Client: How does an antibody grip a surface where exposed leucines sit among acidic and basic side chains and backbone groups that need hydrogen bonds? The target is the T6SS immunity protein Tdi1 C-terminal domain-containing protein from Promicromonosporaceae.

Target sequence: MELLRTFAPDAFAYGLASWSWLGVHGKTPRFTTVFGDVFLESLEGWWFLDTIEGSLELRWNTAVELYTELDSADGRADLLLEDLCREAVDAGTQPRPDEVLTFSPHPALGGRLHADFVAPVRFELALRLTGDMHHQLRSTLDPAPSPLLLGHAPAPVPAPFSWEPAADRRP

Starting Fv: VH: QVQLVQSGAEVKKPGASVKVSCKASGYTLGTIRMHWVRQAPGQGLEWMGRIYIDIPIAKYAPRLQDRVTMTRDTSTSTVYMELSSLRSEDTAVYYCARNLLVYIAYWGQGTTVTVSS VL: DVVMTQSPLSLPVTLGQPASISCKSSQSLDHSPKITQFNWFQQRPGQSPRRLIYEVSNRASGVPDRFSGSGSGTDFTLKISRVEAEDVGVYYCMQKQKGLYTFGQGTRLEIK

Predicted complex (target, then binder):
Amino acid sequence: MELLRTFAPDAFAYGLASWSWLGVHGKTPRFTTVFGDVFLESLEGWWFLDTIEGSLELRWNTAVELYTELDSADGRADLLLEDLCREAVDAGTQPRPDEVLTFSPHPALGGRLHADFVAPVRFELALRLTGDMHHQLRSTLDPAPSPLLLGHAPAPVPAPFSWEPAADRRP
Amino acid sequence: QVQLVQSGAEVKKPGASVKVSCKASGYTLGTIRMHWVRQAPGQGLEWMGRIYIDIPIAKYAPRLQDRVTMTRDTSTSTVYMELSSLRSEDTAVYYCARNLLVYIAYWGQGTTVTVSS
Amino acid sequence: DVVMTQSPLSLPVTLGQPASISCKSSQSLDHSPKITQFNWFQQRPGQSPRRLIYEVSNRASGVPDRFSGSGSGTDFTLKISRVEAEDVGVYYCMQKQKGLYTFGQGTRLEIK
């Protein structure tokens, strides 16, 4: 199973435009996970753009350090989400070469990290949309009490906690 | 309003194990994670690790990774922290804490664990 | 291993006067070029910690204007412009780097 993906420079440029608030400028995108998380290179080392959490971090000093982690069991589980990817493929959800898997509803909005909630989306669109979403969520990270801000959240947002078995969430 | 309710106080002997629970309710933003932080008497806060709720992926503080295990039960919205090979210096209040987006934001009431011979 | 060092460890303050707490990291926290993963927590006597300041300078909901945070790199500061009786407690800085979290040792604020 291929756990890393590559895309054209224009696709990265389009998608990363919505992530400027994290400082992705000046870093060269190289490849992604199946879920569209981006590995970027700069003079300082290797960066991880986590599109699920909405974060950018300098994680590795060298390519050797990065590839060693990606080849490890822990890296395949934690960074590449191998089991989630396998479950999605087994359920018939496979991305085309220009696609990544994305979550609907997104986990940042209360969705679950679960194979039943992934769908293939064009990479540049998924990356662009998640950057805009996280930027908006960060501006509301600890908002003044305002129903208007919550009223702009996409329906349906799970309420109450969606820790319940997946069977309760089926259409 | 996020609420985190922890299990009751524990008294253990050295060499035993303890398992503390944390039941979560209420809505928050962000991928849902549970952190564990402990505080020895008269001491500061020590981060122990974190586990995702939806997937069984945990990360532990290097000092504790050989002795700590975090698990979850999605059907009851409960996370567990188990600490093995207890020593007297493990006497502490153990807190669970939950994220708002990427930040630790909501805290449980704490669980006192006393390790004495 | 990032070490967070707070000073002072004990801070007696006259009611109504300003207070300032320093936190220094053993490594630069500029690893996120636009967003620094640095936070302050307050723990009142007998209570669980609560979030006070996130991302260096942003006040959490319900935190009064008299609290402010600043800093960059390795040096960070929490200021209280006018200390009130309810501000008694211990203040902790915290950083996140590479999925690992580290607290400072705490600063106990007391009213003289």

Consultant: It has to cover the greasy patches while pairing the polar groups around them. Every structure and outcome here is a computed prediction, unconfirmed by experiment. Binder residues carry HC or LC, for heavy or light chain, and are numbered sequentially along each; residues without a prefix are the target's.

Client: Would HC I57->E/LC Y54->L be a stronger or a weaker candidate for binding?

Consultant: Weaker, the prediction suggests. HC I57 lies against D78, whereas the glutamate touches A77 and brings its negative charge near D83. The leucine loses the hold of LC Y54 on L141 and D142. Repulsion and lost packing could both contribute.

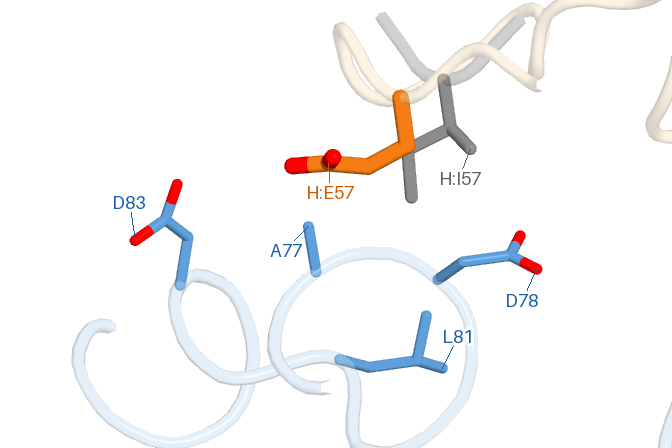
HC I57->E near A77, D78 and D83, with the old side chain gray, the new one orange and target residues blue. Throughout, dashed lines are the polar contacts of just the one model drawn; a bond that most other predictions lack is treated as absent in the text.

Client: How does HC I53->T/HC L101->V alter the interaction?

Consultant: It leaves the predicted interaction about the same. Neither residue at HC 53 makes steady contact. The smaller valine at HC 101 gives up L137 but keeps L141 on the same helix, which may suffice.

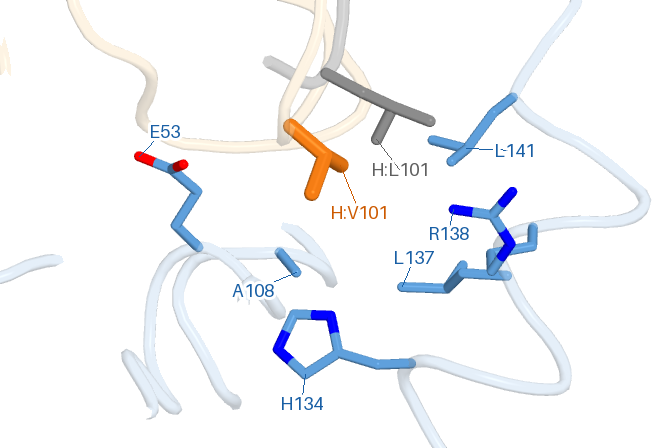
HC L101->V beside L137 and L141.

Client: Does HC Y52->D/LC P33->K bind more tightly than the parent sequence?

Consultant: No; modelled binding is weaker. HC Y52 only grazes E53, but the aspartate sits near D78, a like charge. LC P33 rests on G23, W47 and L56, while the lysine finds no steady partner, and LC H31 loses its backbone bond to L58. Either mutation could be responsible.

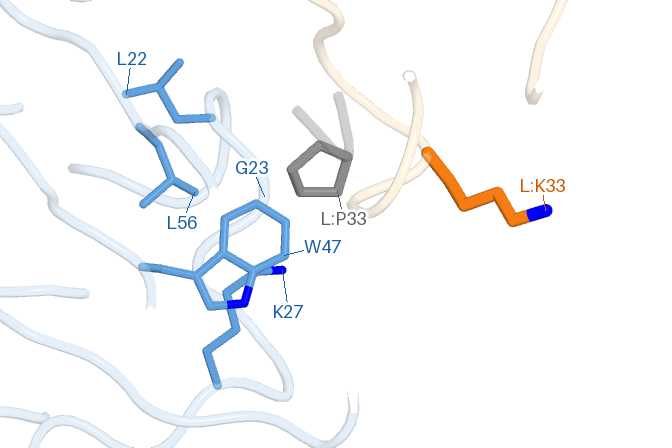
LC P33->K with G23, W47 and L56.

Client: Where does HC L101->W/LC S61->E belong: stronger binder, weaker binder or no change?

Consultant: No change is predicted. The tryptophan leaves L137, keeps L141, reaches W21 and R138, and hydrogen-bonds to the backbone of E53 and G54. Meanwhile LC 61 trades a backbone hydrogen bond to D142 for a like charge beside it. A gain and a penalty may cancel.

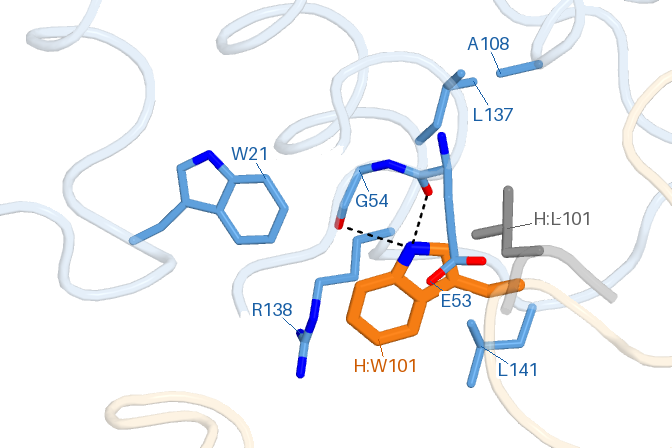
HC L101->W among W21, E53, G54, R138 and L141.

Client: Does HC L101->N/LC S61->A improve recognition?

Consultant: No; computed recognition is essentially unaffected. The asparagine loses L137 but still touches L141. Alanine preserves the bond from LC 61 to D142, as expected for one made through the binder's backbone.

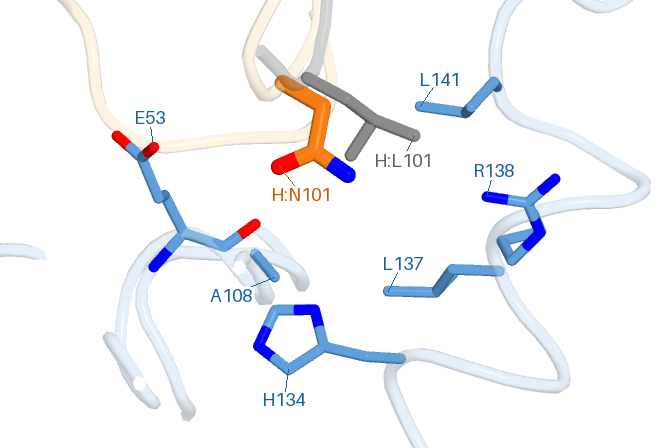
HC L101->N next to L137 and L141.

Client: Would HC D54->V/HC I55->L be a stronger or a weaker candidate?

Consultant: Far weaker, by prediction. HC D54, in CDR-H2, forms a salt bridge with R112 and a hydrogen bond to the backbone of L113. Valine makes neither and merely touches L113. Both residues at HC 55 contact L113, so the lost carboxylate is the likelier cause, though this mutant does not isolate it.

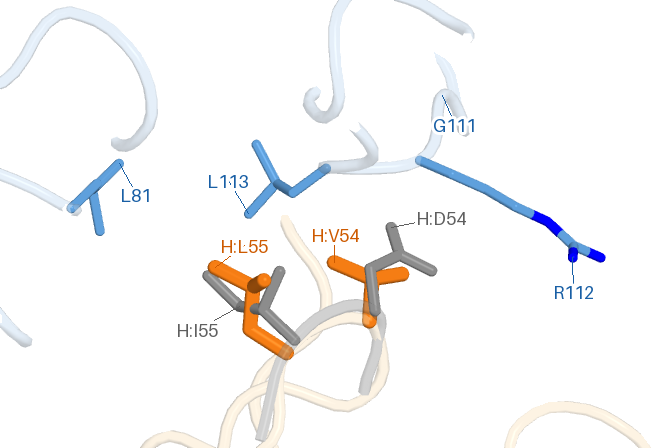
HC D54->V/HC I55->L near R112 and L113, with the old binder laid onto the new pose.

Client: What does LC P33->W/LC G99->H do to the interaction?

Consultant: Its modelled strength stays about level. The tryptophan keeps G23 and adds H25 but leaves the strand residues W47 and L56. In CDR-L3, histidine hydrogen-bonds to R59 and E69 where glycine has no steady contact, perhaps compensating.

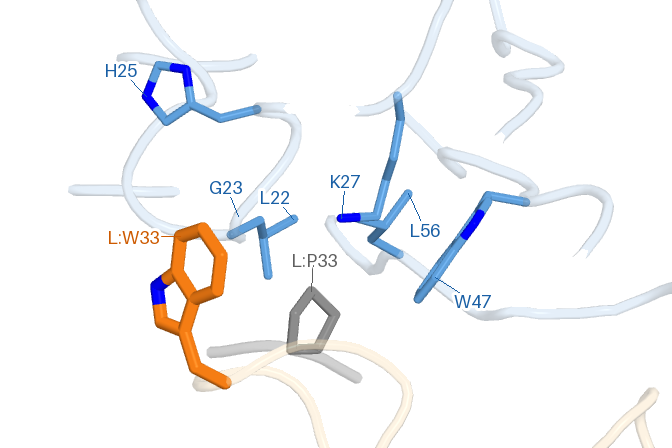
LC P33->W with G23, H25, W47 and L56.

Client: Does HC I57->V/LC I35->L bind more tightly than the parent sequence?

Consultant: Yes, it is predicted to, and it becomes the parent sequence. The valine touches A77 as well as D78, and the leucine adds S55 to L22 and R138. The pose shifts, with salt bridges forming from HC R50 to D78 and LC K96 to E53. Both also appear in mutants that gain nothing, so a better fit of the aliphatic side chains may matter.

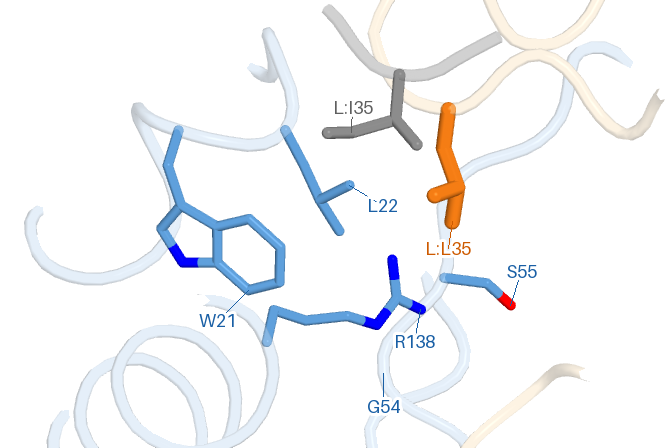
LC I35->L beside L22, S55 and R138.

Client: Is HC R33->K/LC P33->N a stronger binder, a weaker one or no different?

Consultant: A stronger binder in the prediction, so both mutations join the parent sequence. The lysine keeps the salt bridge to E53. The asparagine keeps W47, adds L56 and hydrogen-bonds to that residue's backbone, which a proline side chain cannot do. HC I32 also settles against I52 and P107. The new bond is a plausible contributor, but the two mutations share the credit.

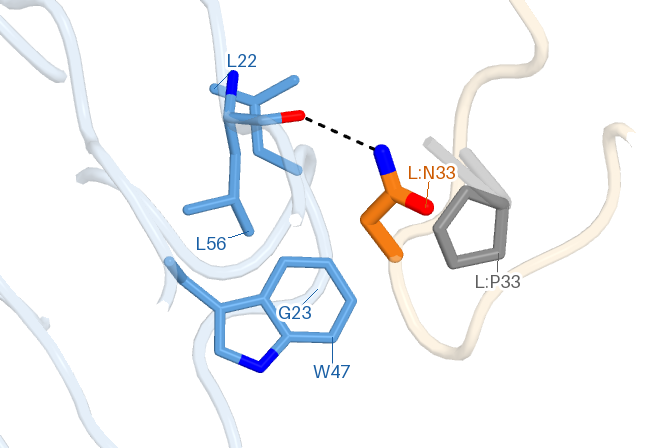
LC P33->N against W47 and L56.

Client: Does HC I32->Y/HC R50->N give better recognition?

Consultant: No, predicted recognition worsens. The tyrosine retains I52, E53 and P107 and adds A108, but asparagine at HC 50 loses the salt bridge to D78. That loss may outweigh the extra packing, or the ring may fit less well.

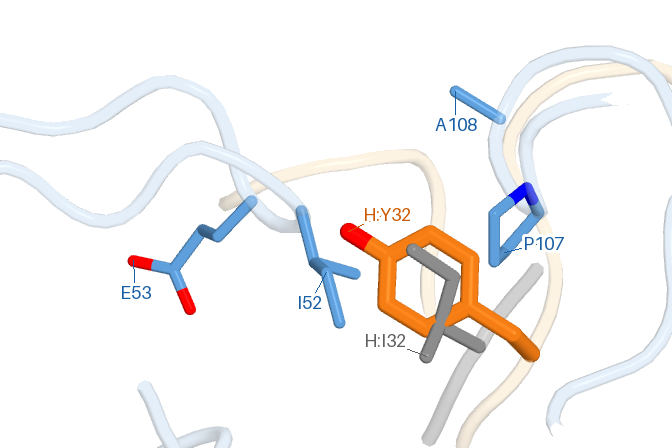
HC I32->Y with I52, E53, P107 and A108, the old binder overlaid on the new pose.

Client: Would HC L29->I/HC Y103->F make a stronger or a weaker candidate?

Consultant: Neither; it is computed to be about equivalent. HC 29 goes from brushing A108 to lying against L109 and F161, while the ring at HC 103 moves from L141 to R138. These conservative mutations seem to rearrange packing without improving it.

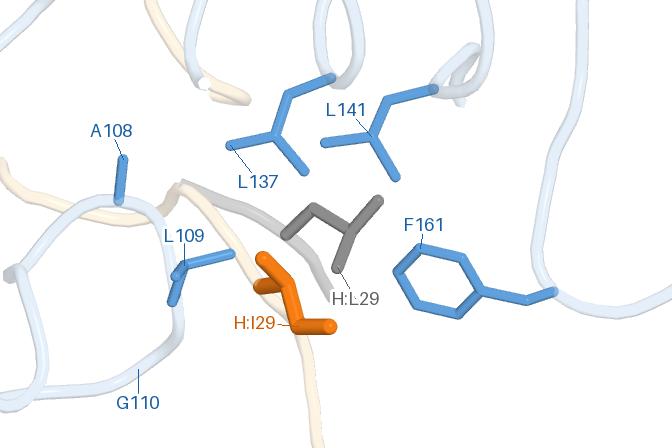
HC L29->I near A108, L109 and F161, the old binder overlaid on the new pose.

Client: How does LC H31->F/LC L35->I affect the interaction?

Consultant: It is expected to be essentially unaltered. Phenylalanine covers W47 and L58 as histidine does, while isoleucine keeps L22 but loses W21 and R138. Since this restores the starting residue at LC 35, it cautions against crediting the earlier gain to that leucine alone.

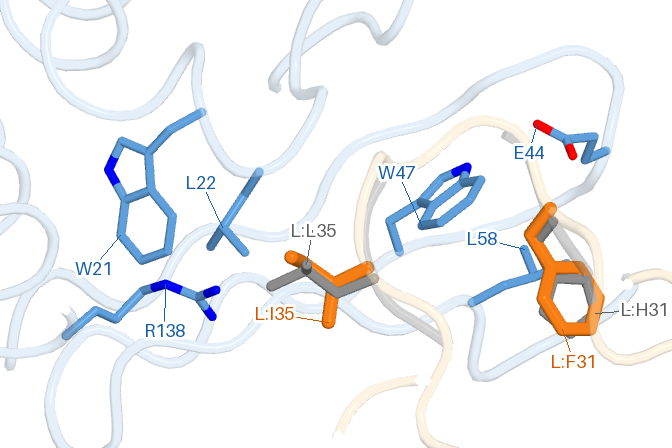
LC H31->F/LC L35->I with W21, L22, W47, L58 and R138.

Client: Does HC L101->Y/LC N33->L hold the target more tightly than the parent sequence?

Consultant: No; predicted binding is weaker. The tyrosine keeps L137 and L141 but loses A108. Leucine at LC 33 loses W47 and L56, including the backbone hydrogen bond. HC 101 varies in other mutants without net cost, so I suspect the light-chain mutation, though tyrosine may contribute.

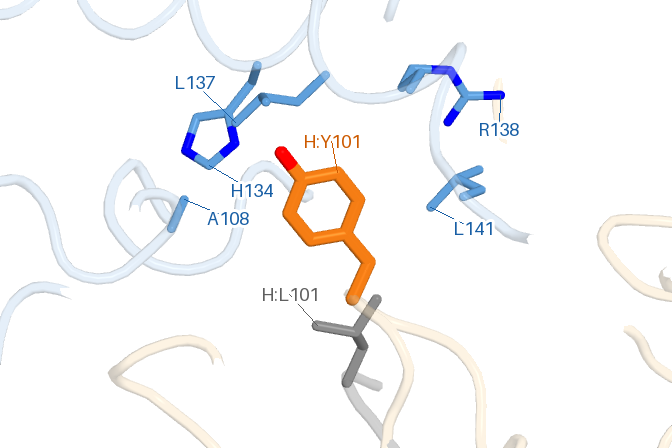
HC L101->Y beside A108, L137 and L141.

Client: How would you sort HC L29->I/LC Y54->I: stronger, weaker or no change?

Consultant: No change, as modelled. HC I29 reaches L109 in place of a glancing contact with A108, and the framework position LC 54 lets go of L141. That tyrosine may be dispensable, or the new packing may offset its loss.

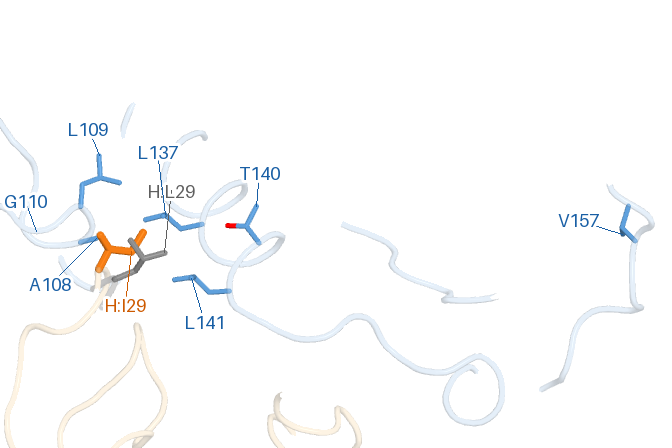
HC L29->I near A108 and L109.

Client: Does HC G30->W/LC K34->Y confer improved recognition?

Consultant: No, recognition is predicted to worsen. HC G30 bonds backbone to backbone with A108, as LC K34 does with L22. The aromatic replacements still touch those residues, but both bonds vanish, along with the one from LC N33 to L56. Their bulk may push the loops out of register.

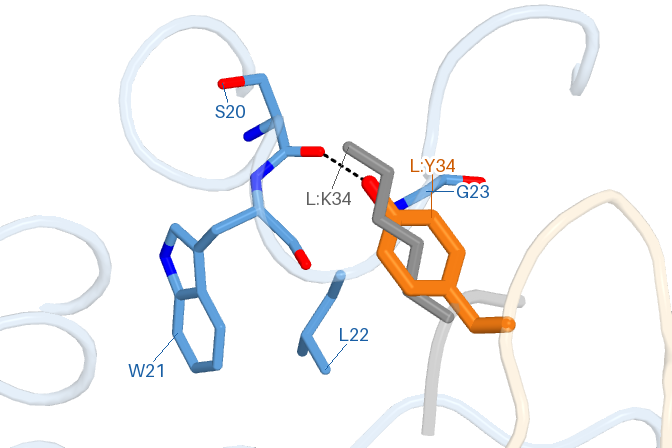
LC K34->Y against W21, L22 and G23.

Client: Would HC G30->A/LC S32->G be a stronger or a weaker candidate?

Consultant: Neither; the prediction puts it about level. The small alanine preserves the backbone bond to A108. Glycine gives up the serine's hydrogen bonds to K27 and E44 and its contact with W47. The contacts do not explain why that costs so little.

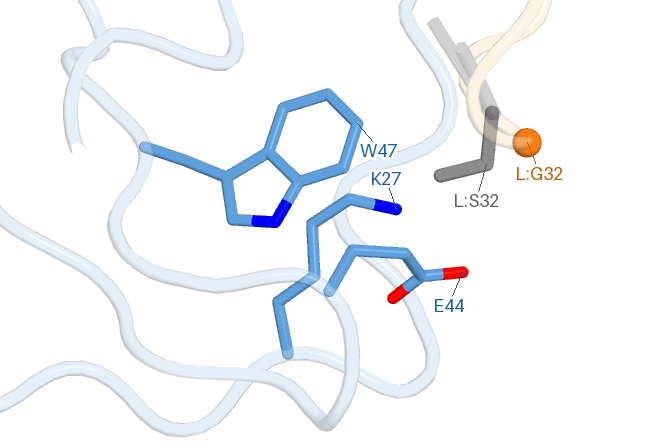
LC S32->G with K27, E44 and W47.

Client: Which design comes out best overall?

Consultant: The one carrying HC R33->K/HC I57->V/LC P33->N/LC I35->L. It is predicted to bind far better than the start, with a confidently modelled interface.

Its sequence: VH: QVQLVQSGAEVKKPGASVKVSCKASGYTLGTIKMHWVRQAPGQGLEWMGRIYIDIPVAKYAPRLQDRVTMTRDTSTSTVYMELSSLRSEDTAVYYCARNLLVYIAYWGQGTTVTVSS VL: DVVMTQSPLSLPVTLGQPASISCKSSQSLDHSNKLTQFNWFQQRPGQSPRRLIYEVSNRASGVPDRFSGSGSGTDFTLKISRVEAEDVGVYYCMQKQKGLYTFGQGTRLEIK

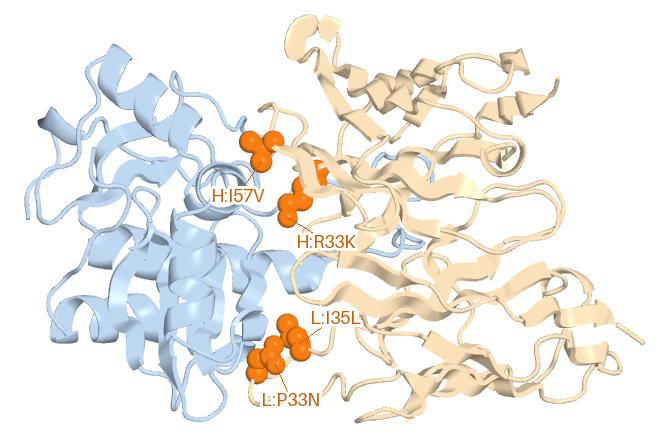
The whole final complex, target pale blue and binder pale orange, with side chains that differ from the start as orange spheres.

Client: So what does this target want from a binder?

Consultant: The predictions favor matched charges and close backbone contact, though paired mutations make each assignment an inference. The strongest case is for aspartate at HC 54, meeting R112 and the L113 backbone. The favored design also sets HC R50 against D78, HC K33 and LC K96 against E53, and LC E55 against R138.

For backbone contact, the predictions favor asparagine at LC 33 beside L56, a small residue at HC 30 beside A108, and keeping lysine at LC 34 beside L22. Modest aliphatic side chains suit HC 57, over A77 and D78, and LC 35, over L22. CDR-H3 covers L141, where HC 101 seems to accept several sizes.

The changes to avoid, by these predictions, are removing the charges at HC 54 or HC 50, placing acids at HC 52 or HC 57 near D78 and D83, putting lysine or leucine at LC 33, and crowding HC 30 and LC 34 with aromatic rings.